User: The site I'm looking at has an aspartate on a loop, beside a patch of helices. It belongs to AGAP010889-PA, a protein from the Anopheles gambiae species complex, and the sequence may cover just one domain.

Target: MNMGVTQYKPYEVVKKPVENKIIYCVNKTPYRNTEYLMTIFDLKDVFFPYISLEVCRRVLNALDINLFIGNSLQYQALQEAGRTNVDKMPMIQVTDVMTYMPQLQYMIRSSNLNQESQANKRARIS

Starting nanobody: QVQLQESGGGLVQAGGSLRLSCAASGNIVREHSMGWYRQAPGKEREFVAAILRDGDTLYADSVKGRFTISRDNAKNTVYLQMNSLKPEDTAVYYCASGRLTYWGQGTQVTVSS

Backbone model:
């Protein structure tokens, strides 16, 4: 359906409710508003702040969840919307987050993959 | 339609070794991340090891350095080499596909002191 002029730029950032949190998302396909991506930094920062980004990335890969490296226009749109830590940051489809959040939570909780906490650093006397 | 079948479990003394195998139907081992999970009586099933599509591996802290996951794509089989076994490794071990869609029926590993 042509909704007139729904998207003038190839990429735009929208705020979407994802698992009861508001997440900044960018469209996956230029000029289309049918699929959205979010950065794995925002996924980790909002939902799993107690694990490292590297652990988050590896858990996502262990679950066969596809990660995307966006193009410069997608990252520019995210930066213009005020997002940090976005340059070349892998992204994930929002629908995959909604579908696989239970498996993410299970794997992180059950595997004790909580790494590199500040408490661990302070406990090392060396 | 996809079936996973574990084998190689058994009784072993502490300090010993076992090698588990997970045979898969189809091409699932080549095309997906694969993992090993375990469940002791009265406990939640927990992650043990995964091998990713690119060959990278991930291990739970409790088994790192003692267990090694590997796969043979030609045989559609994933392996878990378990060394320096401890009584706390006693569990039913399950093979699963990366999205946890397909699971095997499990193989019992019992480590006696």
């Amino acid at each position: 359906m042509n909704m007139g002029v729904t998207q003038y730029k190839p990429y735009e950032v929208v705020k979407k409710p994802v698992e009861n949190k508001i997440i900044y998302c960018v469209n996956k396909t230029p000029y289309r508003n049918t699929e959205y991506l979010m950065t794995i930094f925002d996924l980790k920062d909002v939902f799993f702040p107690y694990i490292s980004l590297e652990v988050c990335r590896r858990v996502l890969n262990a679950l066969d969840i596809n990660l995307f490296i966006g193009n410069s226009l997608q990252y520019q749109a995210l930066q213009e919307a005020g997002r940090t830590n976005v340059d070349k940051m892998p992204m994930i489809q929002v629908t995959d987050v909604m579908t696989y959040m239970p498996q993410l939570q299970y794997m992180i909780r059950s595997s004790n993959l909580n790494q590199e906490s500040q408490a661990n650093k302070r406990a090392r006397i060396s | 339609q996809v079936q996973l079948q574990e084998s190689g479990g058994g009784l072993v003394q502490a300090g010993g070794s076992l090698r588990l195998s997970c045979a898969a139907s189809g091409n699932i081992v080549r095309e997906h991340s694969m993992g090993w999970y375990r469940q002791a009586p009265g406990k939640e099933r927990e992650f043990v090891a995964a091998i990713l599509r690119d060959g990278d591996t991930l291990y739970a802290d409790s088994v790192k350095g003692r267990f090694t996951i590997s796969r043979d794509n030609a045989k559609n089989t994933v392996y878990l080499q378990m060394n320096s076994l401890k009584p706390e490794d006693t569990a039913v071990y399950y093979c699963a596909s990366g999205r946890l869609t397909y699971w095997g029926q499990g193989t019992q590993v019992t480590v006696s002191s």

How does the nanobody meet that aspartate?

Advisor: All the structures and binding outcomes here come from computation, not from experiment. With each chain numbered sequentially, without an antibody scheme, that residue is the target's Asp64. Nanobody His32, Ser33 and Arg99 hydrogen-bond to it, and Arg53 forms a salt bridge with it. CDR2 also lies against target Arg58, Asn61 and Ala62, while framework residues reach target Met107 and Arg109 through Ser111.

Each step makes substitutions in the parent, the best nanobody so far, and is compared with it.

User: What does G98S do, in CDR3?

Advisor: Predicted binding is reduced, so the parent stays. Gly98 only grazes target Ala62, Leu63 and Asp64. Serine adds a hydrogen bond to Asp64, but nanobody His32 loses its own, and Arg99 stops packing there. The new side chain may simply displace existing partners.

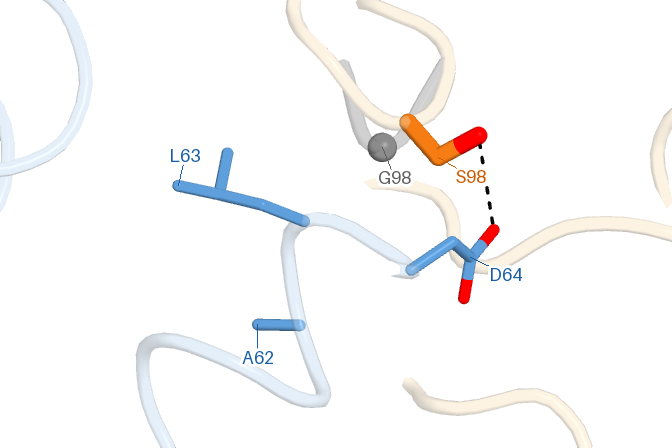
G98S beside target Ala62, Leu63 and Asp64, with the old side chain gray, the new one orange and target residues blue. Only one of the repeated predictions is pictured each time, with dashes for its possible hydrogen bonds; the text follows the consensus of the predictions, so the two can differ.

User: What about H32R/L58I/T101P, one substitution in each CDR?

Advisor: Predicted binding is improved, and this becomes the parent. Ile58 keeps the leucine's packing on target Arg58 and adds target Leu113. Pro101 rests on target Thr99, where the threonine had no stable contact, and framework Arg45 and Phe47 gain target Tyr106. Arg32 gives up the histidine's bond to target Asp64, and nanobody Leu100 loses its packing. This step alone cannot apportion the credit.

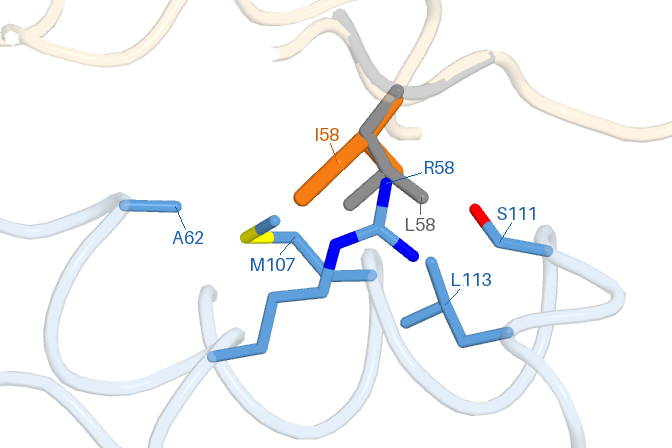
L58I among target Arg58, Ala62, Met107, Ser111 and Leu113, with the old binder overlaid on the new pose.

User: And S33A/Y59F/L100S?

Advisor: The set is predicted to weaken binding greatly. In CDR1, Ala33 keeps the backbone bond to target Asp64 but has no hydroxyl for the second hydrogen bond. Nanobody positions 59 and 100 had little contact to lose, though Phe47 slips off target Tyr106. The missing hydroxyl is a plausible cause, but it isn't isolated.

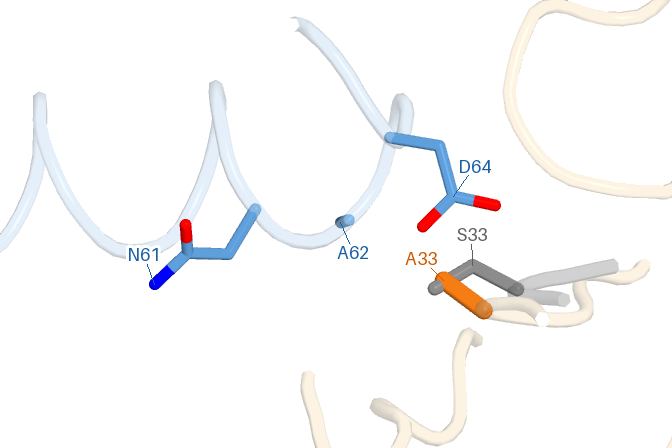
S33A next to target Asn61, Ala62 and Asp64.

User: How does S33Q/D56N/R99K compare?

Advisor: Predicted binding is essentially unchanged, and the parent is kept. The nanobody sits differently, with Gln33 bonding to the backbone of target Leu63 and packing on target Tyr100. Asn56 loses the salt bridge to target Arg58, and Lys99 lacks the arginine's bridge to target Asp96. The new contacts may offset those losses.

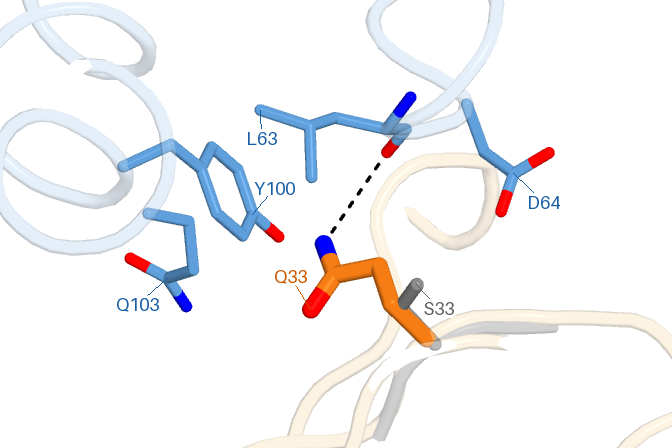
S33Q with target Leu63, Asp64, Tyr100 and Gln103, the old binder superimposed on the new pose.

User: What happens with L52I/T57E/L100K?

Advisor: Predicted binding falls sharply. Ile52 still packs on target Asn61 and Ala62, Glu57 keeps the backbone bond to target Arg58, and Lys100 stays peripheral, so their own contacts don't explain it. The losses lie elsewhere: nanobody Arg53 and Arg99 stop packing on target Asp64, and Tyr37 leaves target Tyr106.

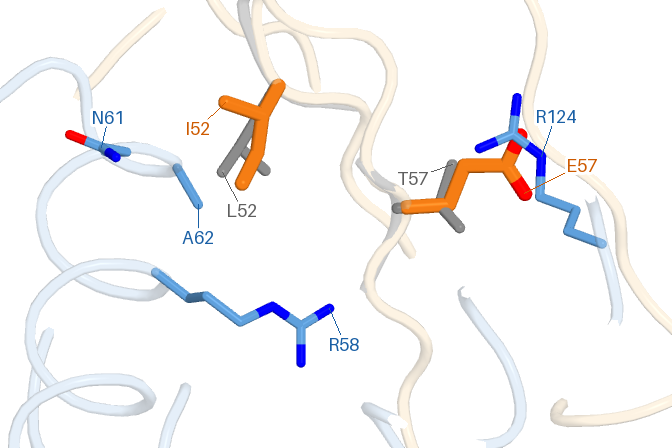
L52I and T57E with target Arg58, Asn61, Ala62 and Arg124, the old binder placed on the new pose.

User: What comes of R32N/I58F/R99L?

Advisor: Predicted binding is greatly reduced, and no reliable pose emerges. Leucine cannot reproduce Arg99's salt bridge with target Asp96, and phenylalanine may be too bulky for Ile58's spot by target Arg58 and Leu113. Arg32 had only brushed the target. Without a pose, these explanations remain guesses.

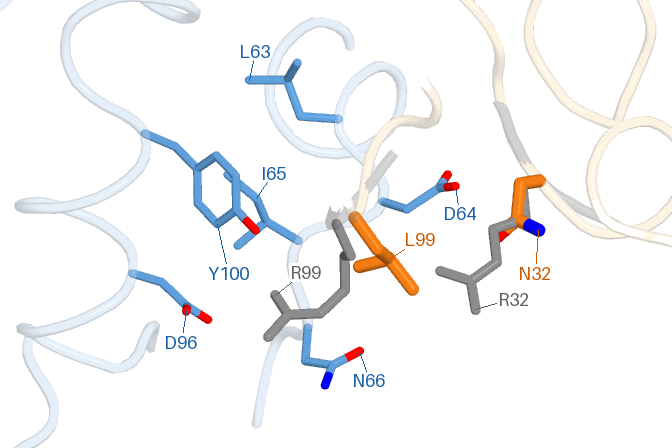
R99L and R32N overlaid on the parent's pose, near target Leu63, Asp64, Asp96 and Tyr100.

User: And L52H/D56I/R99Q?

Advisor: This is predicted to weaken binding severely, with no trustworthy placement. It removes the charges that pair with target Arg58 and Asp96, and puts a polar ring where Leu52 packed on target Asn61 and Ala62. S33Q/D56N/R99K lost both bridges without penalty, so their loss is probably not the whole explanation.

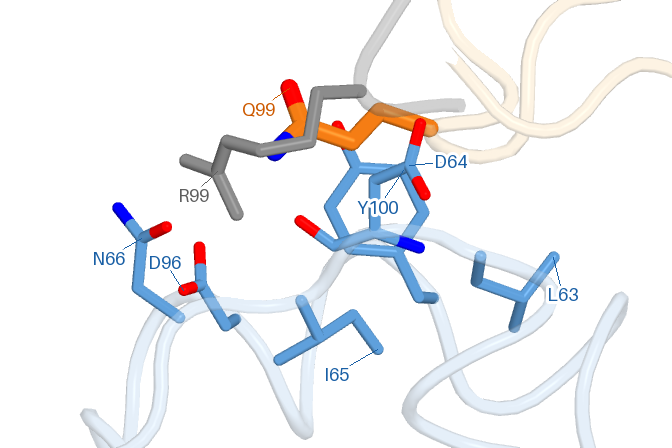
R99Q superimposed on the parent's pose, near target Leu63, Asp64, Asp96 and Tyr100.

User: Where does R53Y/I58E/G98R land?

Advisor: Far below the parent in predicted binding, and its pose is uncertain. Tyrosine cannot replace Arg53's salt bridge to target Asp64, glutamate puts a charge in Ile58's packing site, and arginine adds bulk where Gly98 lies close to target Leu63 and Asp64. Any of these could contribute.

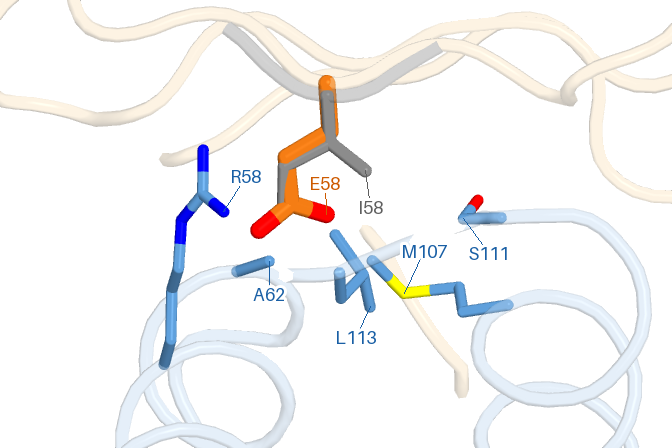
I58E laid onto the parent's pose, among target Arg58, Ala62, Met107, Ser111 and Leu113.

User: What does L52N do by itself?

Advisor: It leaves predicted binding about the same, so it isn't carried forward. Where leucine only packed, the asparagine's amide hydrogen-bonds to both the side chain and backbone of target Asn61. The pose shifts, and nanobody Ser33 trades its side-chain bond to target Asp64 for one to the backbone of target Ala62. Nanobody Asp56 loses its salt bridge with target Arg58. Gains and losses appear to cancel.

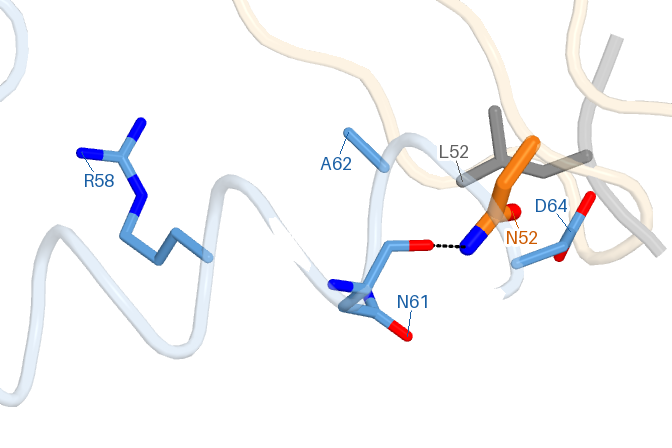
L52N beside target Arg58, Asn61, Ala62 and Asp64.

User: And I58D alone?

Advisor: Predicted binding is greatly reduced, with no dependable pose. An acid near target Arg58 might look attractive, but the isoleucine packs against that residue and target Leu113. A short, charged side chain probably loses this packing and is costly to bury.

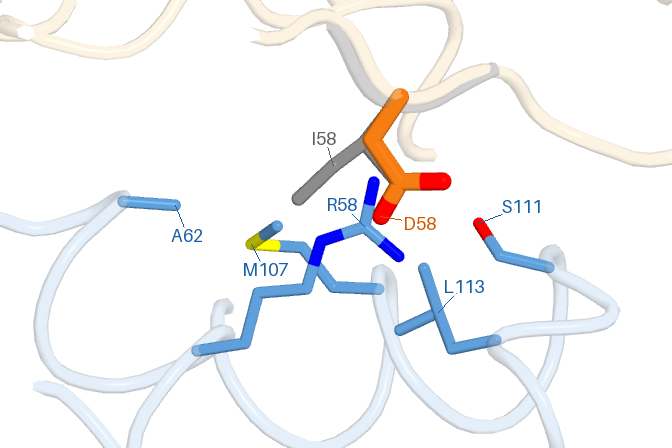
I58D placed on the parent's pose, with target Arg58, Ala62, Met107, Ser111 and Leu113.

User: What about P101T, which restores the starting residue?

Advisor: The reversal is predicted to weaken binding greatly. Threonine loses the proline's contact with target Thr99, and the pose shifts. Nanobody Arg99 finds new hydrogen bonds, but Phe47 leaves target Tyr106 and Ile58 leaves target Leu113. Proline's rigid ring may hold CDR3 in a shape that seats the rest of the interface.

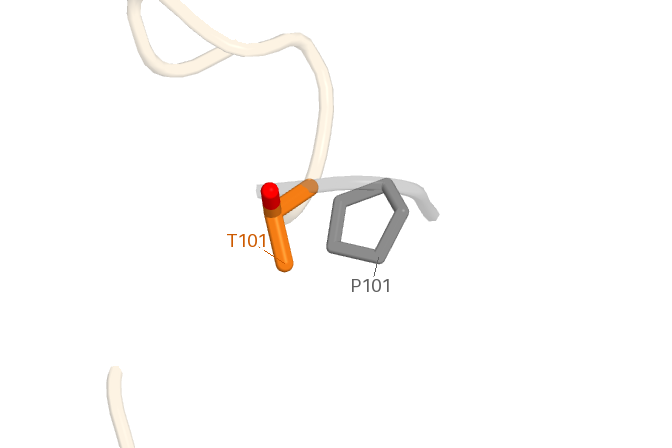
P101T with the old binder overlaid on the new pose, and no target residue near enough to draw.

User: How does E31I/L52N/L100P fare?

Advisor: Predicted binding is improved, making this the new parent. Asn52 again bonds twice to target Asn61, with the same trades at nanobody Ser33 and Asp56. Neither glutamate nor isoleucine at position 31 has a lasting contact, and Pro100, like the leucine, only skims the target. Since L52N alone was neutral, the gain seems to need one or both of its companions. Their contacts don't explain it, though a second proline might stiffen CDR3.

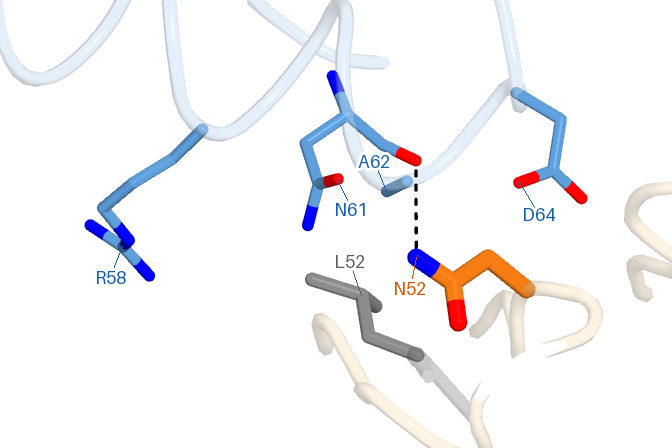
L52N with target Arg58, Asn61, Ala62 and Asp64.

User: What does A96T do, at the base of CDR3?

Advisor: It is predicted to strengthen binding, and it joins the parent. Alanine scarcely reaches target Gln103, whereas threonine hydrogen-bonds to it. A small hydroxyl-bearing side chain seems well suited to that amide, enough to outweigh nanobody Arg32's lost packing on target Asp64.

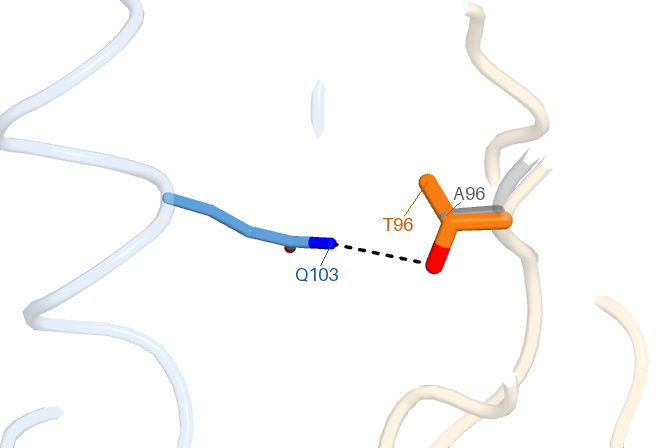
A96T next to target Gln103.

User: What is the effect of R53A/I58R/P100I?

Advisor: Predicted binding drops steeply, and the nanobody has no convincing pose. Alanine removes Arg53's salt bridge to target Asp64. Ile58, which now packs on target Ala62 and Met107, becomes a long cation near target Arg58, and CDR3 loses a proline. Their separate costs can't be told apart.

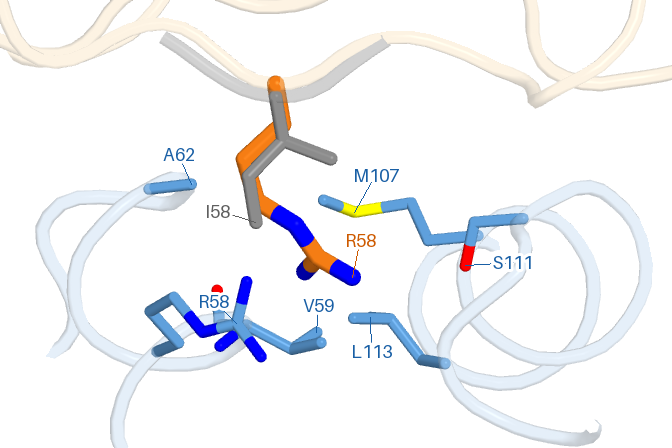
I58R overlaid on the parent's pose, among target Arg58, Val59, Ala62, Met107, Ser111 and Leu113.

User: And R53L/I58T/P100S?

Advisor: Predicted binding is much reduced. Leu53 keeps the packing and backbone bond at target Asp64 but cannot form the salt bridge. Thr58 holds target Met107 and loses target Ala62. Ser100 gains a backbone bond to target Gln103, while nanobody Arg99 loses its bridge to target Asp96. The lost charge pairs and thinner packing are likely contributors.

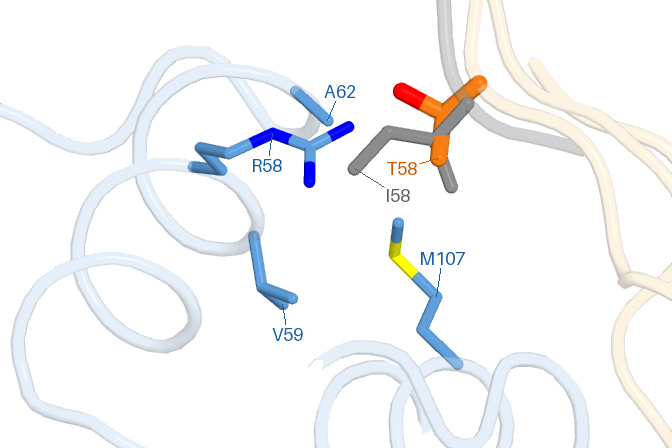
I58T beside target Arg58, Val59, Ala62 and Met107.

User: What does P101D give?

Advisor: A large loss of predicted binding. The proline packs on target Tyr100 and Gln103, while aspartate makes no stable contact. Nanobody Gly98 also loses its backbone bond to target Tyr100, and Arg99 its bridge to target Asp96. As with threonine, the effects spread, suggesting that proline supplies loop shape as well as packing.

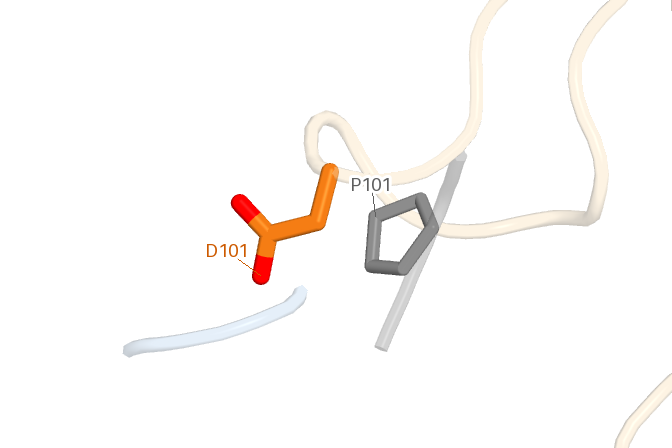
P101D with the old binder laid onto the new pose, and no target residue within drawing range.

User: How about N52Y/R53F/P100I?

Advisor: These are predicted to weaken binding greatly, leaving no credible pose. Two aromatic rings replace the side chains that hydrogen-bond to target Asn61 and pair with target Asp64, probably a poor match for that polar patch. The loss of nanobody Pro100 could also matter.

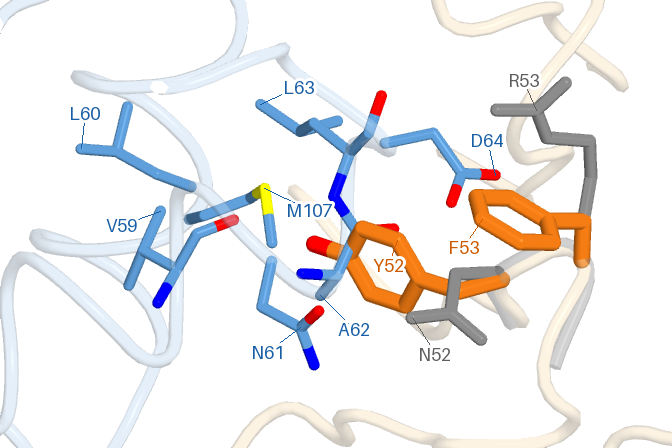
N52Y and R53F superimposed on the parent's pose, with target Val59 through Asp64 and Met107.

User: And R32G/S33M/P101I?

Advisor: Predicted binding is strongly reduced. Position 32 remains marginal. Met33 packs on target Ala62 and Leu63 but loses the serine's bond to the Ala62 backbone. Ile101 keeps target Tyr100 and loses target Gln103, and framework Arg45 leaves target Tyr106. This fits the other replacements of Pro101, although the three substitutions share the result.

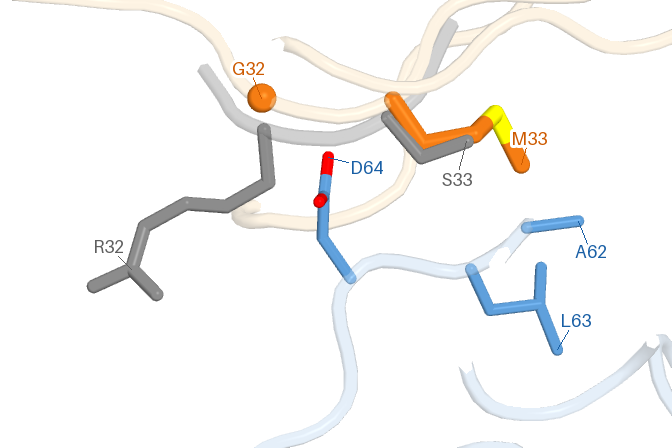
S33M and R32G beside target Ala62, Leu63 and Asp64.

User: Which design comes out best overall?

Advisor: The parent formed by adding A96T. It carries E31I/H32R/L52N/L58I/A96T/L100P/T101P, has a confidently modelled interface, and is predicted to bind far better than the start.

Final nanobody: QVQLQESGGGLVQAGGSLRLSCAASGNIVRIRSMGWYRQAPGKEREFVAAINRDGDTIYADSVKGRFTISRDNAKNTVYLQMNSLKPEDTAVYYCTSGRPPYWGQGTQVTVSS

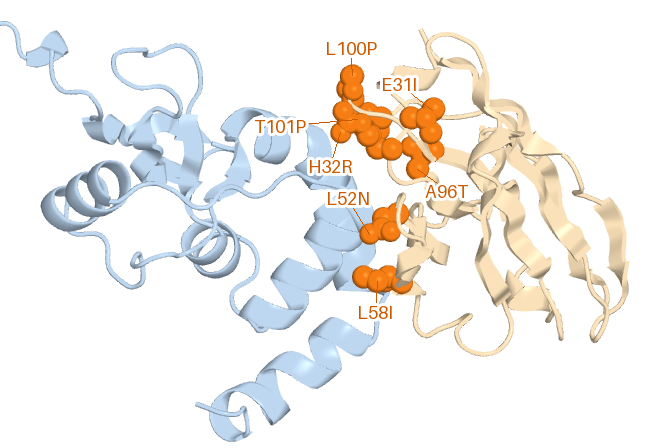
The final complex, with the target pale blue, the binder pale orange and side chains that differ from the start as orange spheres.

User: So what does this target want from a binder?

Advisor: Around target Asn61 through Asp64, the predictions favor polar partners: nanobody Ser33 bonding to the backbone, Arg53 pairing with Asp64, and Asn52 bonding to Asn61, though leucine does about as well there in a direct comparison. The evidence for Ser33 and Arg53 comes only from combined substitutions.

Along the target's helices, they favor a branched hydrophobe at nanobody position 58 against target Ala62 and Met107, threonine at 96 for target Gln103, and proline at 101 against target Tyr100 and Gln103. Single substitutions support these three choices most directly. Nanobody Arg99 pairs with target Asp96, while framework Tyr37, Arg45 and Phe47 cover target Tyr106, and Glu44 pairs with target Arg109.

The predictions argue against charge at nanobody position 58, replacing Pro101 and adding a side chain at Gly98, and more tentatively against aromatic rings at 52 and 53. They favor a new hydrogen bond when it leaves the neighboring ones intact.